Side-chain swaps in a minibinder against a Hortaea werneckii protein

The target is the heterokaryon incompatibility domain-containing protein from Hortaea werneckii.

Target sequence: MQQSQRAIEPSFAFTYTPLGLRNLRFIRILPGAFDEDLSCEVLVLDQDTAPKYTAISYTWGTDFRKGYKIRIAGYELSVGGNCLYALRQARYFLEQGTLVWIDAICINQSDLQEKGRQVSRMGEIYQQADRVFACIGRMGENTDHELLRLLSAQNDRARSDFSGMLSISGSPE

Starting design: MSFWDRLRRKMARNPDGLRISEDGQVTPAPNPDDEPDEDDAGFPDEEKIVILVPPELLAEIRRR

Modelled complex:
Amino acid sequence: MQQSQRAIEPSFAFTYTPLGLRNLRFIRILPGAFDEDLSCEVLVLDQDTAPKYTAISYTWGTDFRKGYKIRIAGYELSVGGNCLYALRQARYFLEQGTLVWIDAICINQSDLQEKGRQVSRMGEIYQQADRVFACIGRMGENTDHELLRLLSAQNDRARSDFSGMLSISGSPE
Amino acid sequence: MSFWDRLRRKMARNPDGLRISEDGQVTPAPNPDDEPDEDDAGFPDEEKIVILVPPELLAEIRRR
């Protein structure tokens, strides 16, 4: 019997273990270039004694477009493009070794009881974080136009300090 | 109210307090005249929030 062709496929996807009621999951993003594939370690810690961590917030956009894979604890996890991009931004800016909390990964989204408990605590999780990264996704259909306008208005004000000209040719309006 | 709705509201109240770094980090400056807002229960202090802006978007903003 030939045994060289074992399927090692999705049954080796990252599998969550049950999360204790007072626990949070964290990841550490391993270093790499911005476009390099992502690898993360996973830690489960007591929320009352957890060290400092950074929480990531990003808009999910299309909820279940899971066309990308990342490595978590040596296994594969499918993620959406907005999650992937947020993780790349965080890897670029974070000090190496920083604990990270991000709902798409740190909550077992397939466990509805865990999801309900963790979602109800998200305000506490963000408030207790040492820092919160609010990740604006790439320009596209999910772009937060109100936030973009606020950022553009700040930049326009700095530029309008020259000679008082208002909208000659550099402004669409 | 979502995290993003609250963030946009706070930035709109103090738009001149936004600082944009060369690498695309945007930090709201705390306004000492800002009134405490009880509606912000469960929302992180503004000084803990860093908005990360993609490089292509940052370049577009600065080009204007």

All structures and binding outcomes here are computed, and none has been tested at the bench.

P15Q+L18I+Q25M+D45P versus the starting design: predicted advantage to the mutant, which becomes the reference. In the binder's first strand, L18 touches the target's Q154 and hydrogen-bonds to it through the backbone. I18 loses that bond but lies along target L151, Q154 and N155, a plausible fit for a branched, greasy side chain. M25 keeps glutamine's contact with target F93, while Q15 and P45 sit free in loops. No single swap can claim the gain.

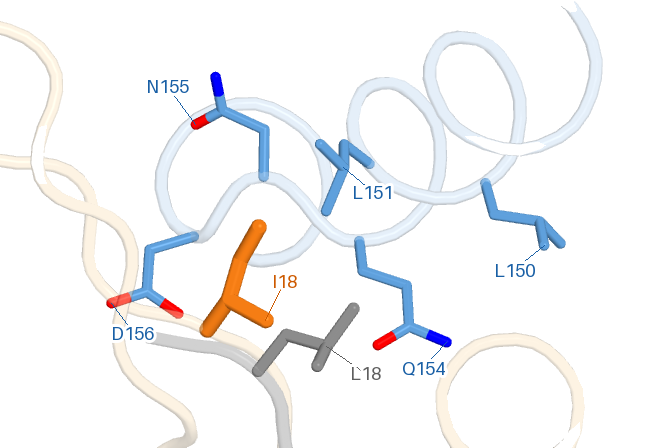
L18I beside target L151, Q154 and N155, with the old side chain gray, the new one orange and the target's residues blue. Here and below, any dashes link polar atoms that lie close in one sampled model; the text follows the consensus of the predictions, so the two can differ.

Consider F3L+A12K+V50N. Predicted affinity falls far below the reference. F3, in the binder's first helix, nestles among target S57, Y126, V132 and A134, and the smaller leucine only grazes that pocket. K12 adds a salt bridge to target E146, and N50 keeps valine's backbone pairing with the target's strand, so the underfilled pocket is my main suspect.

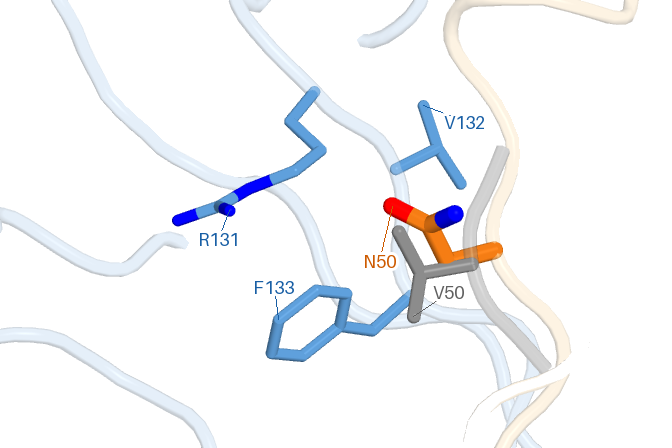
V50N next to target R131, V132 and F133.

I'd call R8A+I20V+P54F a big loser for predicted binding. The binder's R8 forms a salt bridge with target D144 and lies against E146, L147 and L150. Alanine has neither the charge nor the reach for that job. V20 also drops isoleucine's contact with target N155, while F54 keeps most of proline's neighbors. Losing the arginine probably matters, though it isn't tested alone.

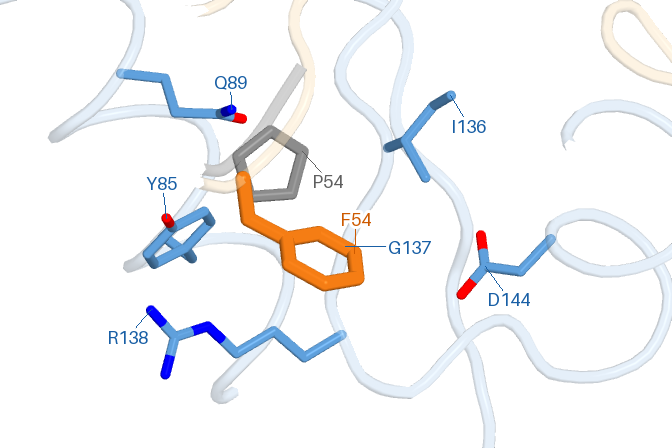
P54F near target Y85, I136 and R138.

M11A+G17D versus the reference: a large predicted advantage to the reference. M11 reaches from the first helix to target L147 and L150, but alanine touches only L150. D17 brushes target Q154 much as glycine does, yet the binder moves and its N14 lets go of Q154. Either lost hydrophobic bulk or a less pliable loop could be responsible.

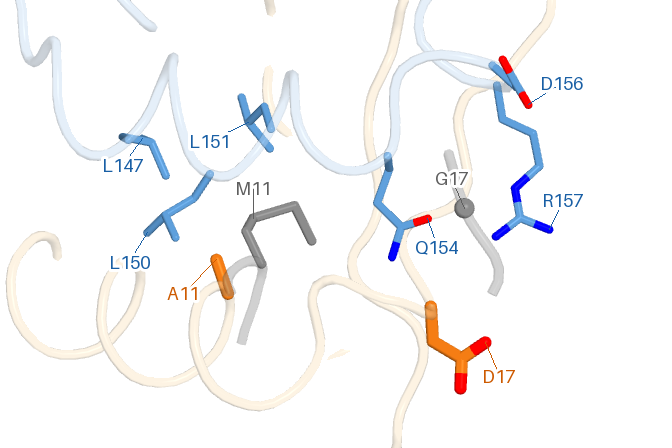
M11A and G17D facing target L147, L150, L151 and Q154.

Consider D34E+E46V. Predicted affinity rises, and this mutant becomes the reference. Both positions lie in the binder's long loop, and neither holds onto the target before or after. The binder's K48 gains a hydrogen bond to the backbone of target Q127, but the contacts offer no direct explanation for the improvement.

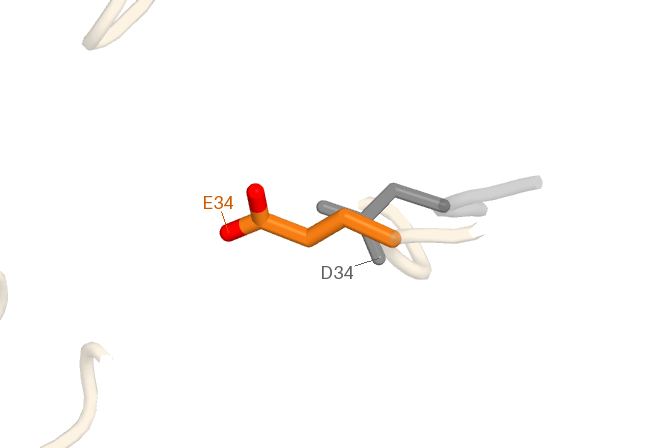
D34E, with no target residue close enough to be drawn.

I'd call D5E+G42N neutral for predicted binding, so the reference stays. Position 5, in the first helix, keeps its charge and remains clear of the target. In the long loop, G42 skims target G123 and Q127, and asparagine settles against G123 with no evident benefit.

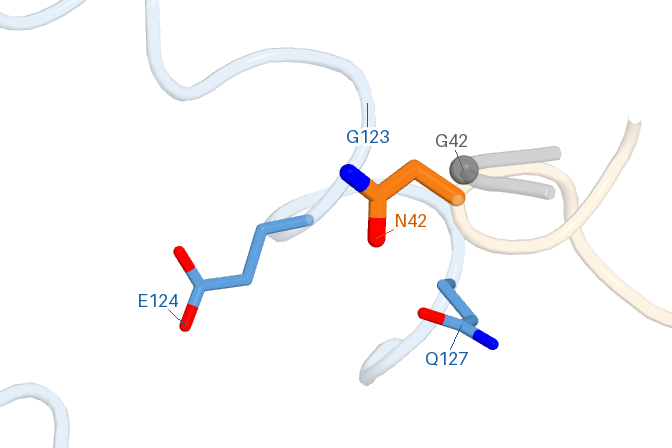
G42N near target G123, E124 and Q127.

V50L+L57P versus the reference: a predicted tie, and neither swap is kept. Like valine, L50 rests against target R131 and F133 and pairs its backbone with V132 and A134. Proline often disrupts helices, but near the start of the binder's second helix it preserves leucine's contacts with target M139 and L148.

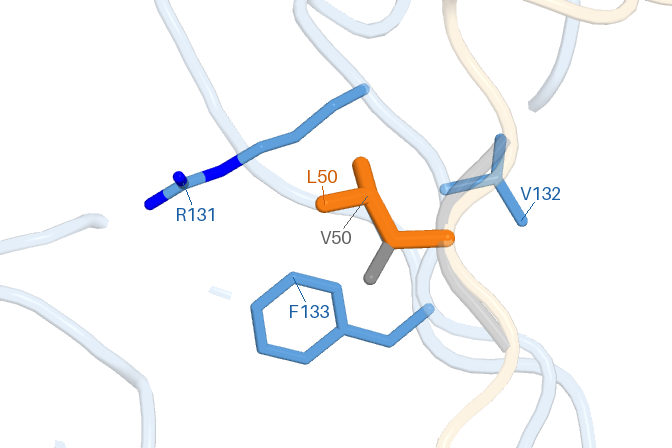
V50L alongside target R131, V132 and F133.

Consider G17S+S21V. Predicted affinity drops sharply. Binder position 21 is off the interface either way, and S17 gives up only a faint contact with target Q154. Nearby, however, the binder's N14 loses its hold on Q154 and I18 leaves target L151. Glycine allows backbone angles that other residues resist, and this loop may need them.

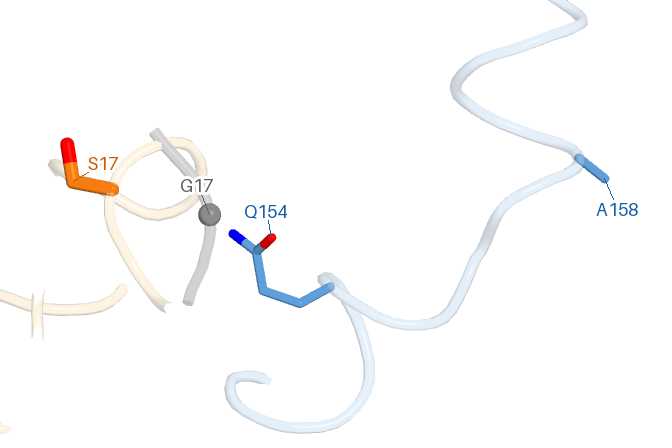
G17S near target Q154 and A158.

I'd expect F3K+N14A+G17A+A29V to bind far worse than the reference. Lysine hydrogen-bonds to target Y126 but no longer fills the F3 pocket, and the neighboring binder W4 trades its hydrogen bond to target S57 for one to T59. A14 and A17 both lose touch with target Q154, while position 29 stays uninvolved. A charge seems a poor substitute for the ring, though the other swaps may share the blame.

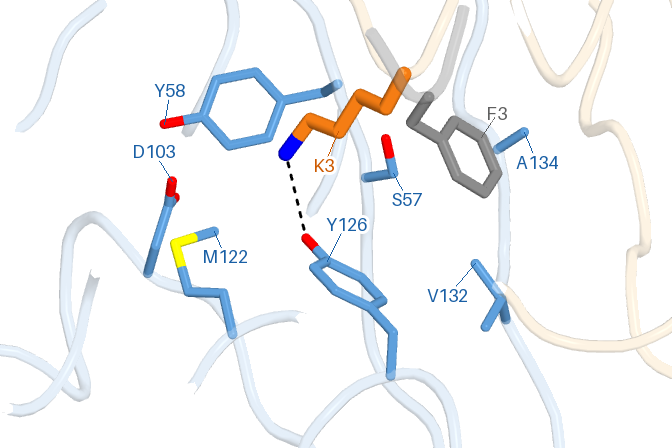
F3K among target S57, Y126, V132 and A134.

R19T+P55A versus the reference: level in predicted binding, so nothing carries forward. The binder's R19 only brushes target F162, and P55, at the start of the second helix, only brushes target Y85. Both replacements lose these marginal contacts, which appear dispensable.

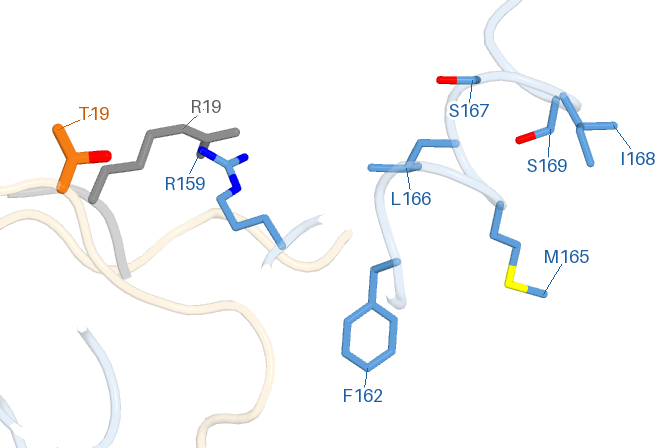
R19T near target F162 and the stretch from M165 to S169.

Consider Q15W+G17L+P55M. Predicted affinity is lower than the reference's. W15 brings a previously free loop position against target A153, Q154 and R157, and M55 reaches target F34, Y85, Q89 and Y92, while L17 touches nothing. But the binder repositions, separating its R8 from target D144 and its M11 from L150. The new contacts seem to come at the expense of the first helix.

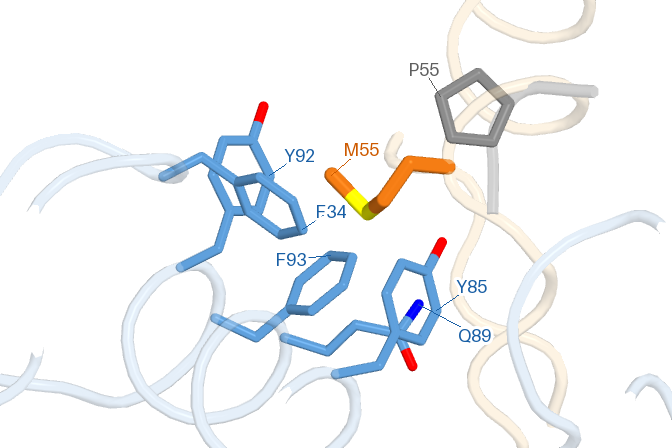
P55M with target F34, Y85, Q89, Y92 and F93.

I'd call D16E+V53S+E60L+R64V a wash for predicted binding, and the reference stands. E16 is as unengaged as the aspartate, and S53 sits a little more firmly against target I136 than valine does. Toward the binder's tail, L60 only skims target M139, L148 and S152, and V64 sheds arginine's weak contacts. These look like tolerant edge positions.

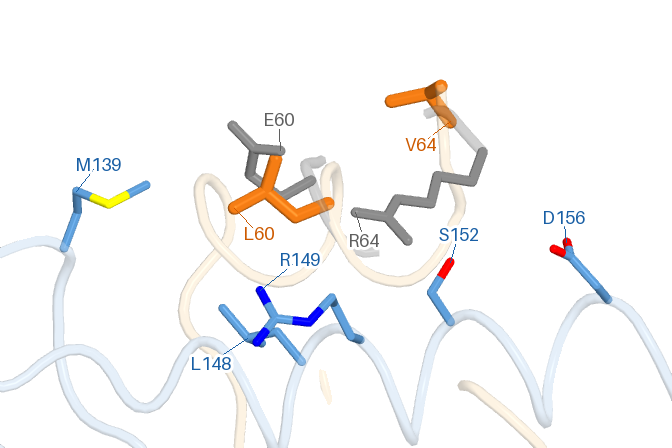
E60L and R64V near target M139, L148, S152 and D156.

I51L+P55M versus the reference: the prediction strongly favors the reference. I51, in the binder's third strand, sits against target I136 and L151. Leucine leaves both, and its backbone pairs with target L166 instead. M55 again reaches the aromatic patch around target Y85, and again the binder shifts, with R8 pulling away from target D144. Either swap could be unseating it.

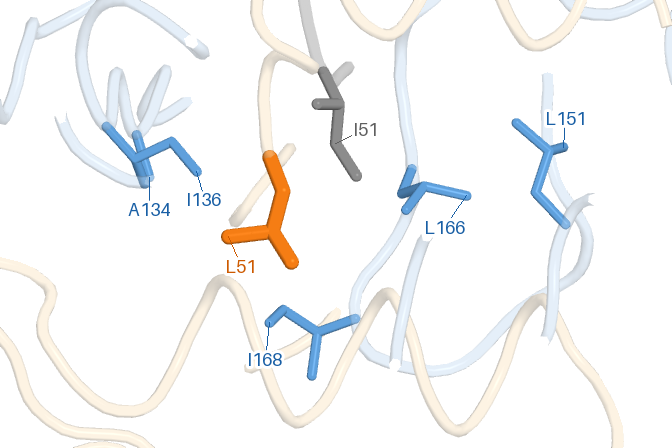
I51L among target I136, L151, L166 and I168.

Consider F3Y+R19K. Modelled affinity falls steeply. Tyrosine adds just a hydroxyl, yet of the F3 pocket it keeps only target S57, and the binder's W4 loses target S57 and L147. K19 forfeits the same faint F162 contact that the tied R19T mutant does without, which points to position 3. The pocket may have no room for a polar tip.

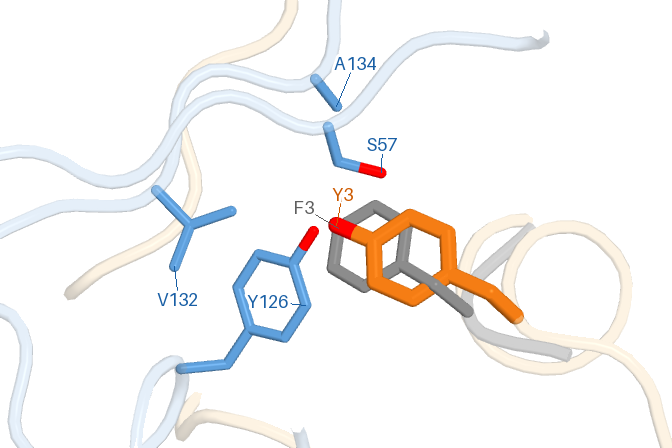
F3Y beside target S57, Y126, V132 and A134.

I'd call F3H+N14D a heavy loser for predicted binding. The smaller, polar histidine ring abandons target Y126, V132 and A134 and hydrogen-bonds to S57 and T59. The binder slides, and its W4 leaves target S57 and Y58. D14 also loses asparagine's grip on target Q154. Histidine seems to take over tryptophan's partners while leaving its own pocket empty.

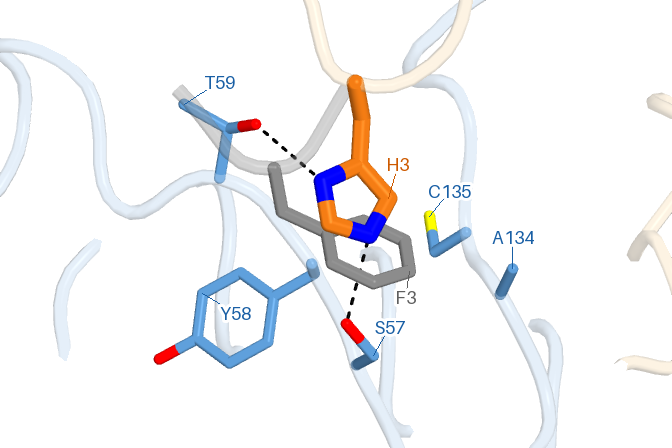
F3H near target S57, Y58 and T59, with the old binder laid onto the new pose.

V26N+I51L versus the reference: the reference is predicted to win by a wide margin. N26, in the second strand, loses only valine's light touch on target L151. L51 once more deserts target I136 and L151, this time for L166 and I168, and the binder shifts. Seeing this with a different partner swap suggests that isoleucine's branching near the backbone matters here.

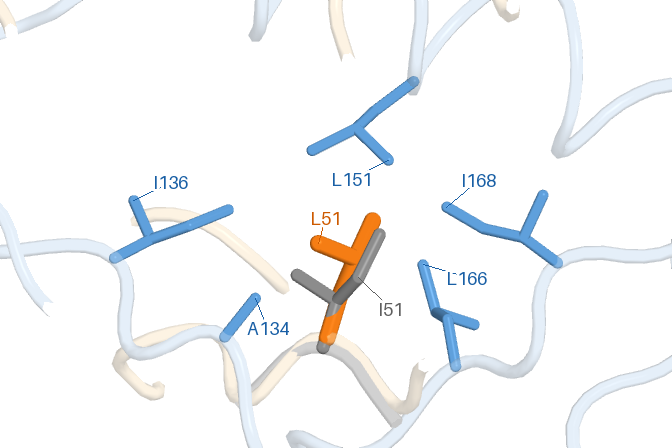
I51L with target A134, I136, L151, L166 and I168.

Consider A12S+P44I+I49V. Predicted affinity is much reduced, and the binder adopts a different pose. S12 loses alanine's contact with target L150, while I44 keeps proline's contacts with target Y126 and V132. Position 49 goes from skimming target V132 and A134 to pairing with I168. With so much rearranged, the contacts can't single out a cause.

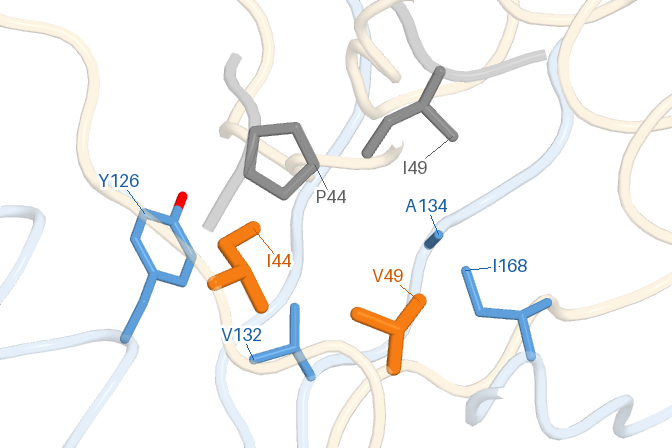
P44I and I49V near target Y126, V132, A134 and I168, with the old binder laid onto the new pose.

I'd call M11V+P28M+G42N a winner for predicted binding, and it becomes the reference. V11 gives up methionine's contacts with target L151 and Q154 but, unlike alanine, holds both L147 and L150. Position 28 stays off the target, and N42 meets target G123 as it does in the earlier tie. The binder's N14 releases target Q154, while Q15 gains a hydrogen bond to the backbone of target L150. A compact valine may let the helix settle better, but the credit belongs to the set.

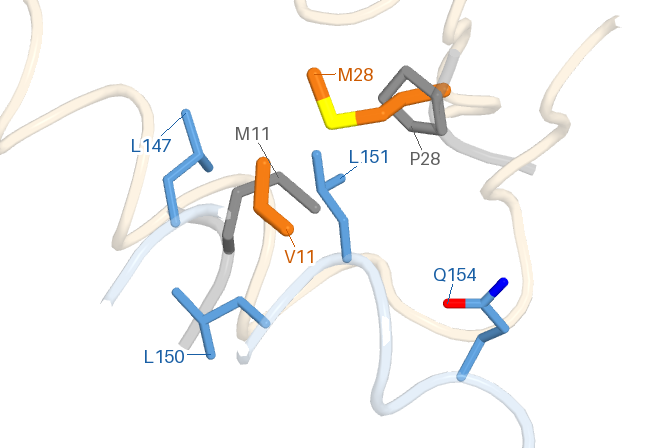
M11V and P28M, shown with target L147, L150, L151 and Q154.

That mutant is the best overall, predicted to bind far better than the start and with a confidently modelled interface. It carries M11V+P15Q+L18I+Q25M+P28M+D34E+G42N+D45P+E46V.

Final design: MSFWDRLRRKVARNQDGIRISEDGMVTMAPNPDEEPDEDDANFPPVEKIVILVPPELLAEIRRR

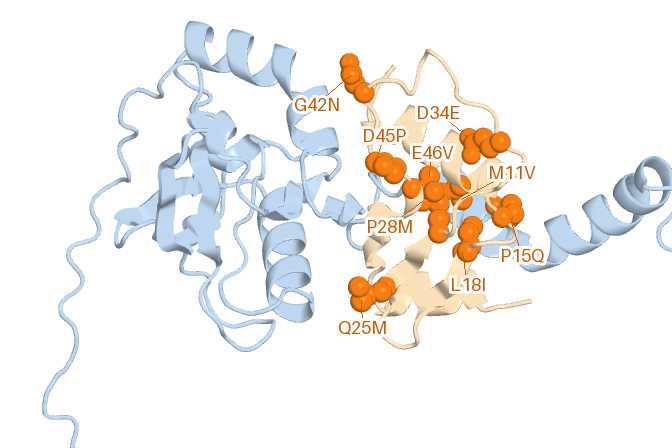
The whole final complex, with the target pale blue, the binder pale orange and the side chains that differ from the start as orange spheres.

The predictions favor a binder that anchors its first helix with phenylalanine at 3, in the pocket of target S57, Y126, V132 and A134, and with W4 beside it at target S57 to T59. Further along, they favor a long, positive R8 at target D144 and hydrophobic residues at 11 and 12 against target L147 and L150, with valine sufficient at 11.

The other anchor is backbone pairing of binder K48, V50 and L52 with target V132, A134 and I136. Valine or leucine suits position 50, while isoleucine is preferred at 51. Around this core, binder M25 covers target F93, P54 meets Y85, E56 forms a salt bridge with R138, and L57 and I61 cover L148. The roles of W4, L52, E56 and I61 rest on modelled contacts alone, since none is swapped.

The predictions argue against smaller or more polar residues at 3, alanine at 8 or 11, replacing G17, leucine at 51 and methionine at 55, though each appears only alongside other swaps. Above all, they favor keeping both anchors seated over adding contacts at the rim.